The target was a DUF2171 domain-containing protein from Deinococcus: MESLRAQITEHLQVKDINGEHVGTVDHLDGDQIKLTKSGSPDGQHHYVSLSDVRSADEVAVYLSKTREEVMA

The starting binder was a 124-residue nanobody: QVKLEESGGGLVQAGGSLRLSCAASERSLFTNPMAWFRQAPGAEREFVAVISPFGGRTYYADSVKGRFTISRDNAKVTVYLQMNNLKREDTAVYFCAVTLLAFKTVSPEDVEYWGQGTQVTVSS

Folding the sequences together gives this model.
């Protein structure tokens, strides 16, 4: 978990369980990832819980749920 | 229980080719990076290749670049390693791995699940 936190940095993409774009990381705020307005499909800031993160690489954070599930 | 099952290993002549496969038991694993490692006798496991979730990005150890290609089939939750122009130095047990993190290469410490391994032997 701490290694994962350290890797969640600005500009990473966020992809859902199906590979669909969810947003772009603005910054980590406690246990939530704040997404940029410009990276969101609807142009609004959204949050994704760290508990929904499955993995990360240097390009993206990959979620364990669908975009609809995490945005609800 | 996650299980990784490697196949496709065997004996091959130098200059030849093999294709390794690794089938994962859990469909949710296609959202994890997947990698191949290898271990020669008397050596530590070394990174060979990694592929991102959904197959968009790959990275290779320098020793295999241009000869090996990693790929994945997300519908079957299977990862492959195509090995061409094999050399005696490629002789090893090859392990499939599922990782939490993959920042160009993969540390063994970031591997969540290991396969049992499949032997590749390259003869002259």

The site centred on the target's R54–A56 strand and the D57–V59 loop after it, flanked by a helix and by the I17–G19 loop. From the binder's CDR3, L100 and A102 made backbone hydrogen bonds with the backbone of target A56, while L101 lay against target S3, L4 and Q7, and F103 against target Q7 and E58. From CDR2, P53 and F54 covered target Y62, and R57 and Y59 engaged target E58. From CDR1, T31 and N32 rested on target R54.

Residues not marked as the target's belong to the binder, and numbering is sequential along each chain, not by an antibody scheme. All structures were computed, and each outcome reflects how a structure prediction model scored the interface, not a measurement.

The variant S52T/L101F scored level with the starting design, which remained the incumbent. T52 sat more closely against target D57 than serine had. F101 kept target L4 and reached A56, but left the helix residues S3 and Q7. Elsewhere, E112 gained a salt bridge to target R54 while R57 lost its own to target E58, so gains and losses may have cancelled.

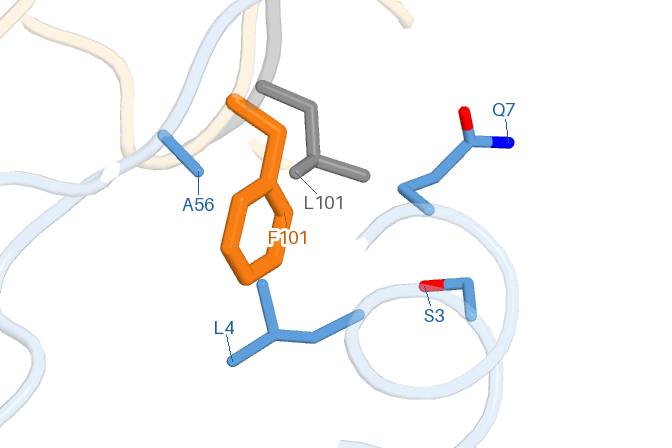
L101F beside target S3, L4, Q7 and A56, with the old side chain gray, the new one orange and target residues blue. Here and below, any dashes link polar atoms that lie close in one sampled model; only those that persist from model to model count as bonds in the text.

T31K/N32P left the prediction essentially unchanged and was not kept. T31 had touched target I17 and R54 and made a backbone hydrogen bond to target S55, and N32 had leaned on target R54. Neither replacement held a steady contact. Their neighbours perhaps compensated, as F30 settled on target R54 and P33 on target S55.

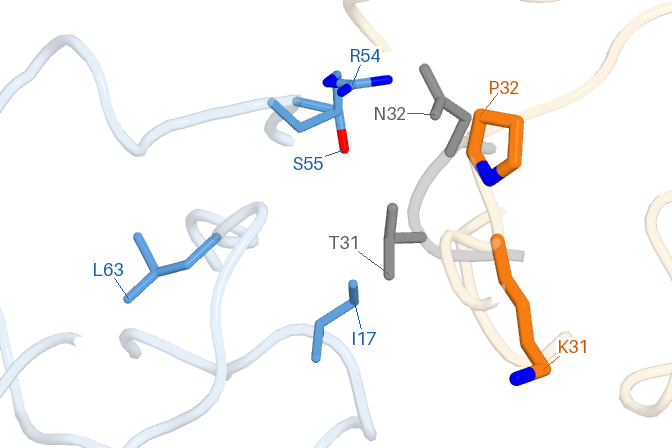
T31K/N32P with target I17, R54, S55 and L63.

S28D scored above the starting design and became the incumbent. This CDR1 serine had only grazed target R54, and the aspartate made no lasting contact, so direct interactions did not explain the gain. A longer-range attraction between the new negative charge and that arginine is one possibility.

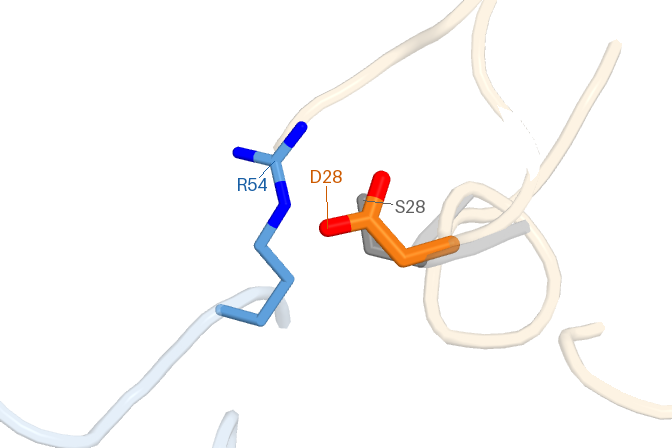
S28D with target R54.

With E112G, the modelled interface deteriorated, and the mutation was dropped. The CDR3 glutamate had no steady partner on the target, yet the glycine variant could not be placed with confidence. Glycine frees the backbone, so the cost may have come from a less well organized loop.

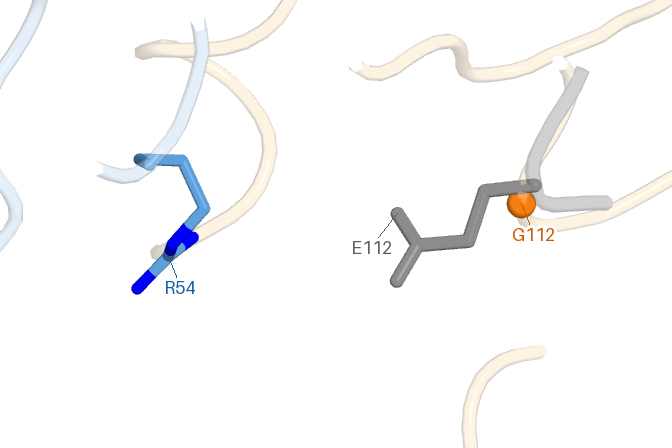
E112G with target R54.

T31A/A102W/F103S came out far behind in the prediction. In the incumbent, T31 touched target I17 and bonded to target S55, A102 paired with the backbone of target A56 and E58, and F103 lay on target E58. The variant had no reliable binding geometry, and this comparison alone could not apportion the loss among the mutations.

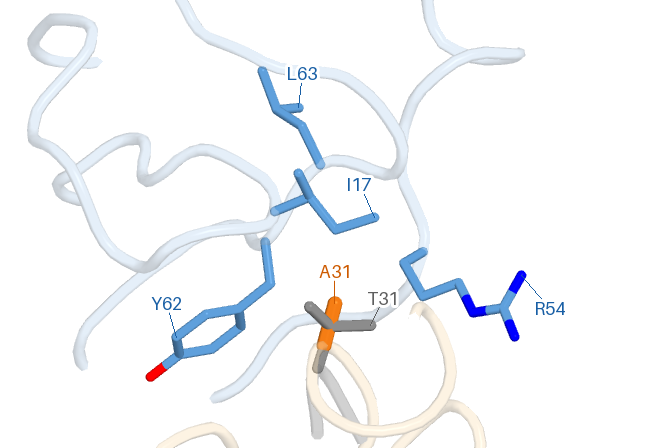
T31A with target I17, R54, Y62 and L63.

F30R/A102W/F103S scored far below the incumbent. F30, in CDR1, had no stable target contact to lose, yet the complex again became uncertain. Suspicion therefore fell on the CDR3 pair shared with the preceding variant, which put a large indole at the backbone pairing and removed the adjacent phenyl ring.

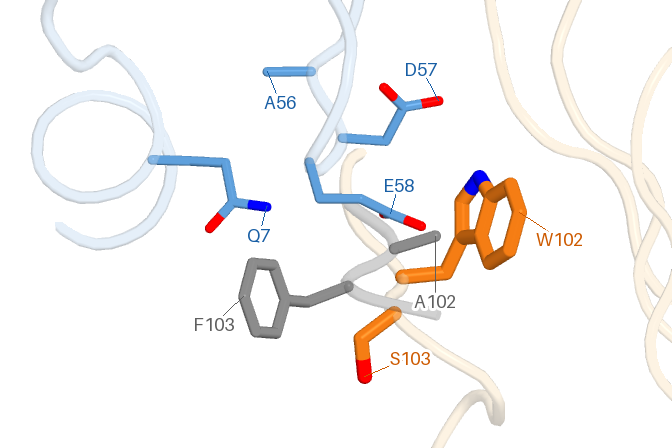
A102W/F103S with target Q7, A56, D57 and E58.

T31Y/N32W/P53L was greatly inferior by the score. T31 had fitted against target I17, N32 had hydrogen-bonded to target R54, and the P53 ring had rested on target Y62. No dependable arrangement emerged with the replacements. All were larger, which suggests crowding, although losing proline's restraint on CDR2 could also have mattered.

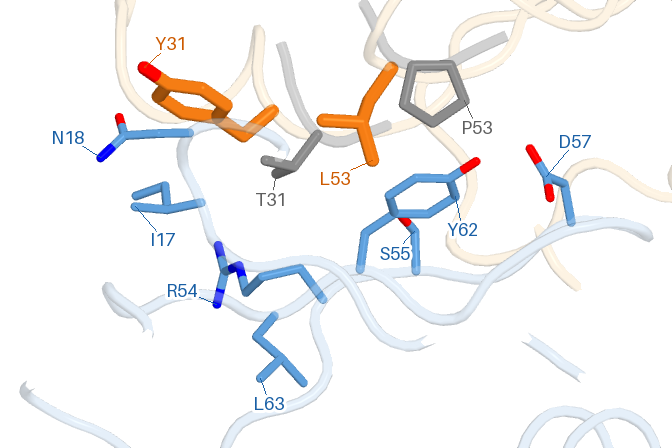
T31Y and P53L with target residues including I17, R54, S55 and Y62.

S52R/P53Q/L101P fell far below the incumbent in score. S52 had brushed target D57, P53 had met target Y62, and L101 had spanned target S3, L4, Q7 and A56. The variant's placement was too uncertain to assign new contacts. Proline between the backbone-bonding residues L100 and A102 might have distorted CDR3, but the longer polar side chains in CDR2 were equally plausible causes.

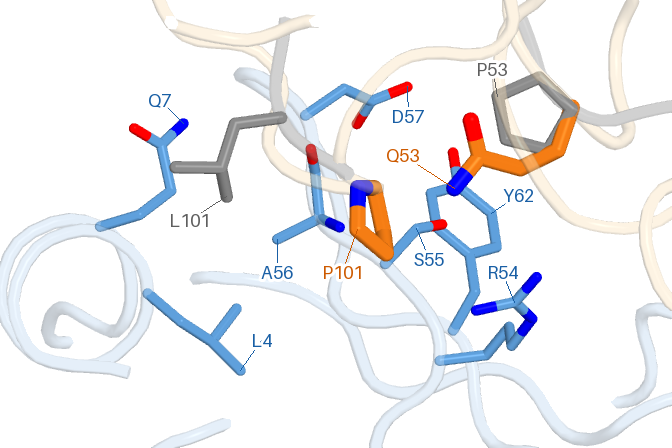
L101P and P53Q, laid onto the earlier design's pose, with target residues including L4, Q7, A56 and Y62.

Under A102W/F103S, the modelled interface deteriorated sharply. The contacts with target A56 and E58 gave way to an uncertain complex. The pair was thus sufficient for a large loss without T31A or F30R, though its members had not been separated.

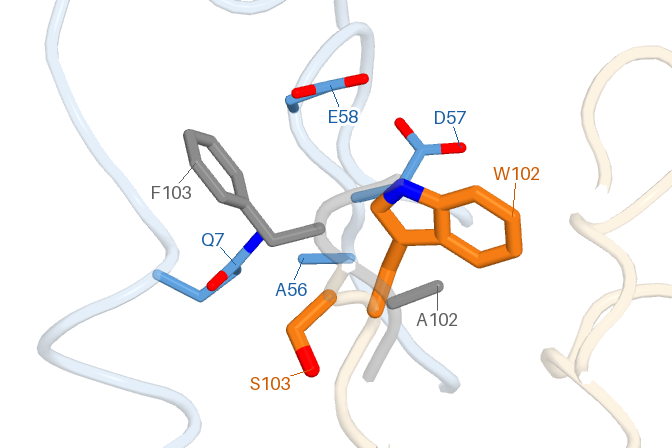
A102W/F103S alongside target Q7, A56, D57 and E58.

E112L scored on a par with the incumbent and was not adopted. Neither glutamate nor leucine held a steady target contact. Since leucine removed the charge without penalty, the loss with E112G more likely reflected glycine's flexibility or missing side chain.

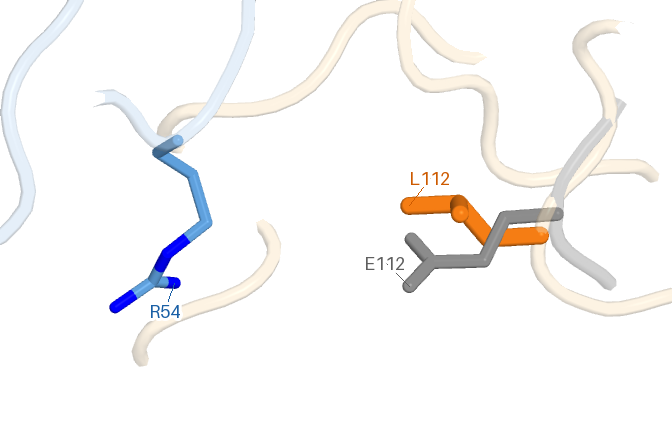
E112L with target R54.

S52K was far inferior to the incumbent by the score. The small serine had lain at the edge of target D57, and with lysine the model found no convincing way to seat the binder. A nearby acid evidently did not guarantee a salt bridge, probably because there was too little room for a long, charged side chain.

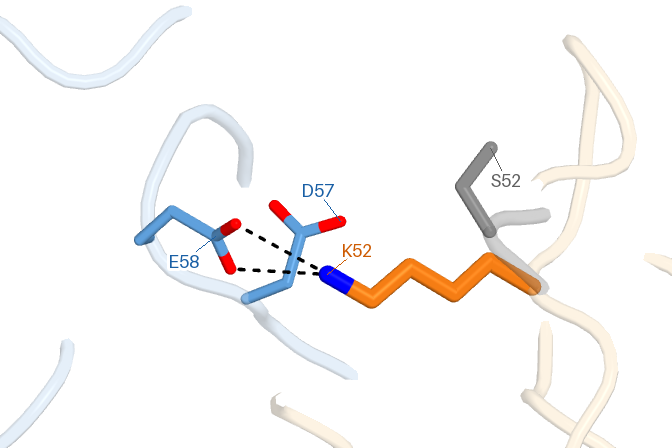
S52K with target D57 and E58.

F103S came out ahead in the prediction and joined S28D in the incumbent. Serine still touched target E58, and a small hydroxyl group may suit that acidic neighbour better than a phenyl ring. The surroundings shifted too: S52 gained a hydrogen bond to target D57 and P33 met target S55, while R57 lost its salt bridges to target D57 and E58 and its hydrogen bond to target Y62. The result also implicated A102W in the failure of A102W/F103S.

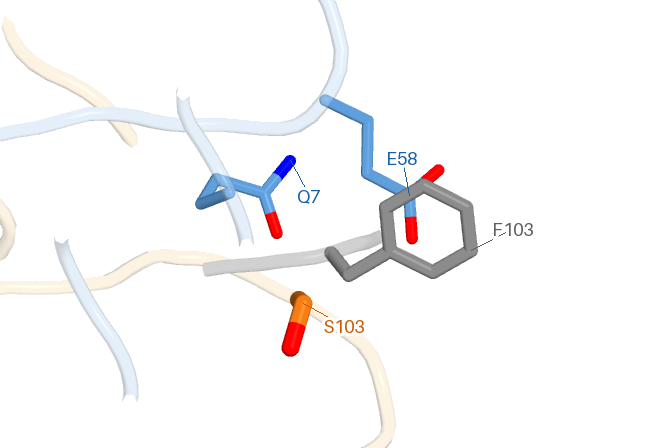
F103S with target Q7 and E58.

With T31A/G55E/Y59R, the modelled interface improved, and all three mutations were carried forward. A31 kept target I17 but gave up threonine's contact with target R54 and the backbone bond to target S55. In CDR2, E55 formed a salt bridge with target K15 where glycine had offered no contact, and R59 turned tyrosine's packing on target E58 into a salt bridge. N32 also gained a hydrogen bond to target S55, as S52 lost its bond to target D57. Charge complementarity is an attractive explanation, but none of these mutations was tested alone.

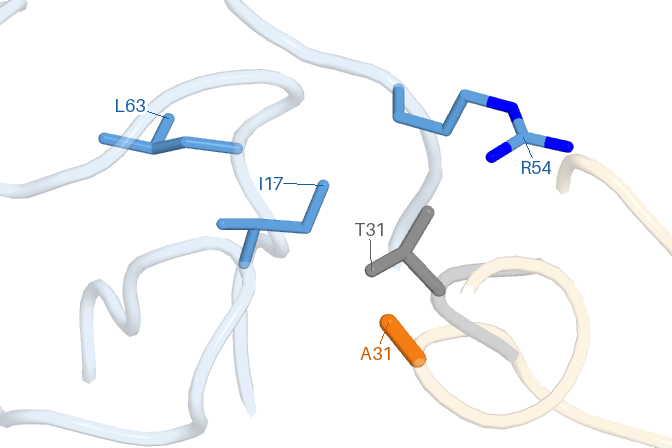
T31A with target I17, R54 and L63.

F30R/A102W/T105S scored about the same as the incumbent, which stayed in place. Unlike F30, R30 reached the target, lying along I17 and hydrogen-bonding to its backbone and to target N18. W102 retained alanine's contacts with target A56 and D57 and exchanged a backbone bond to target Q7 for one to target E58. Position 105 had no steady contact with either side chain. Tryptophan at 102 was therefore accommodated here, perhaps because the intervening mutations or T105S had changed its setting.

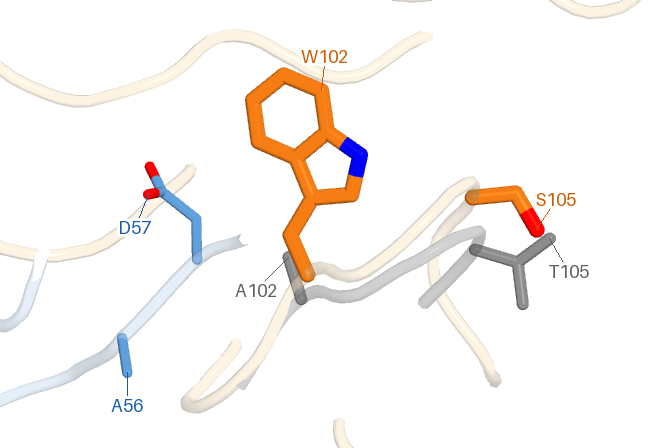
A102W and T105S with target A56 and D57.

F30R/E112L was superior by the score and became the incumbent. R30 again engaged target I17 and N18, where phenylalanine had no steady hold. E112 had by now acquired a salt bridge to target R54, which leucine gave up, but D28 formed one in its place. A31 also recovered the backbone bond to target S55. Arginine's reach and hydrogen-bond donors plausibly suited the target loop, although its contribution could not be separated from that of E112L.

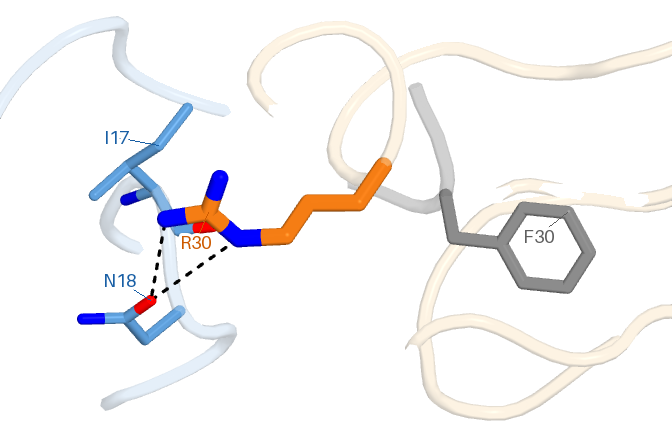
F30R with target I17 and N18.

A31P/S52P/L100M came out far behind in the prediction and was discarded. A31 had touched target I17 and bonded through its backbone to target S55, S52 had skimmed target D57 and Y62, and L100 had paired with target A56. No trustworthy complex remained. Proline restricts the backbone and lacks an amide hydrogen, so CDR1 or CDR2 may have been reshaped, though a cost from methionine was not excluded.

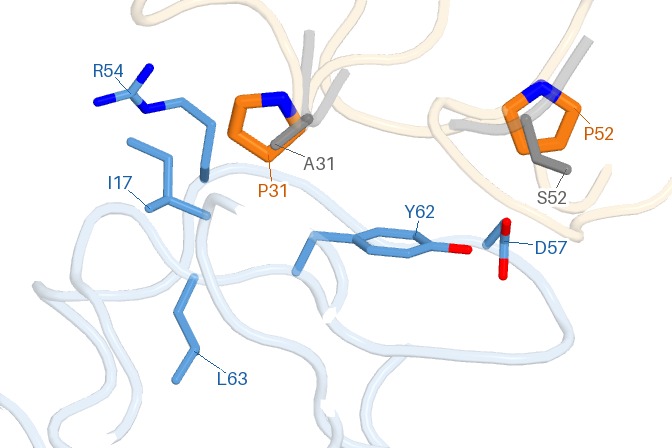
A31P and S52P with target I17, R54, D57, Y62 and L63.

The best design overall, S28D/F30R/T31A/G55E/Y59R/F103S/E112L, scored far above the start and had a confidently predicted interface: QVKLEESGGGLVQAGGSLRLSCAASERDLRANPMAWFRQAPGAEREFVAVISPFEGRTRYADSVKGRFTISRDNAKVTVYLQMNNLKREDTAVYFCAVTLLASKTVSPEDVLYWGQGTQVTVSS

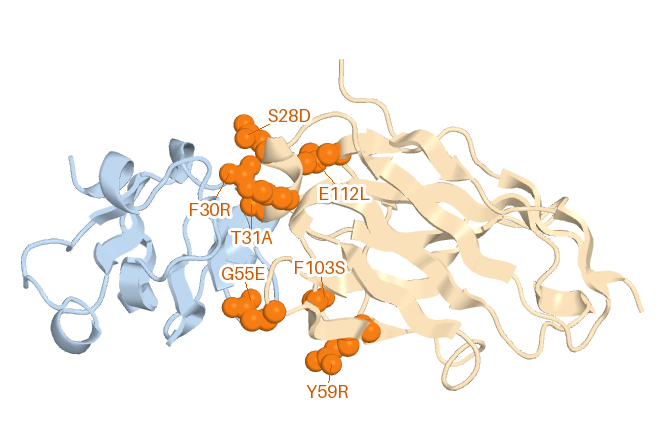
The whole final complex, with the target pale blue, the binder pale orange and side chains that differ from the start as orange spheres.

The predictions favored a binder that preserved a close-fitting core. L100 and A102 paired with the backbone of target A56, L101 laid an aliphatic side chain against the target helix, and the rings of P53 and F54 covered target Y62. Compact residues suited the neighbouring positions: alanine at 31 against target I17, serine at 52 near target D57, and serine in preference to phenylalanine at 103 beside target E58.

Around that core, the predictions favored polar groups matched to the target's own. Acids at 28 and 55 faced target R54 and K15, arginines at 57 and 59 faced target E58, and arginine at 30 hydrogen-bonded to target I17 and N18. Of the retained mutations, only S28D and F103S were shown to raise the score on their own.

The clearest things to avoid, by the score, were lysine at 52 and glycine at 112. Combinations that enlarged 31, 32 and 53 together, or introduced proline at 31, 52 or 101, were also strongly disfavored. Tryptophan at 102 was costly in one background and merely tolerated in another, leaving alanine the safer choice for predicted binding.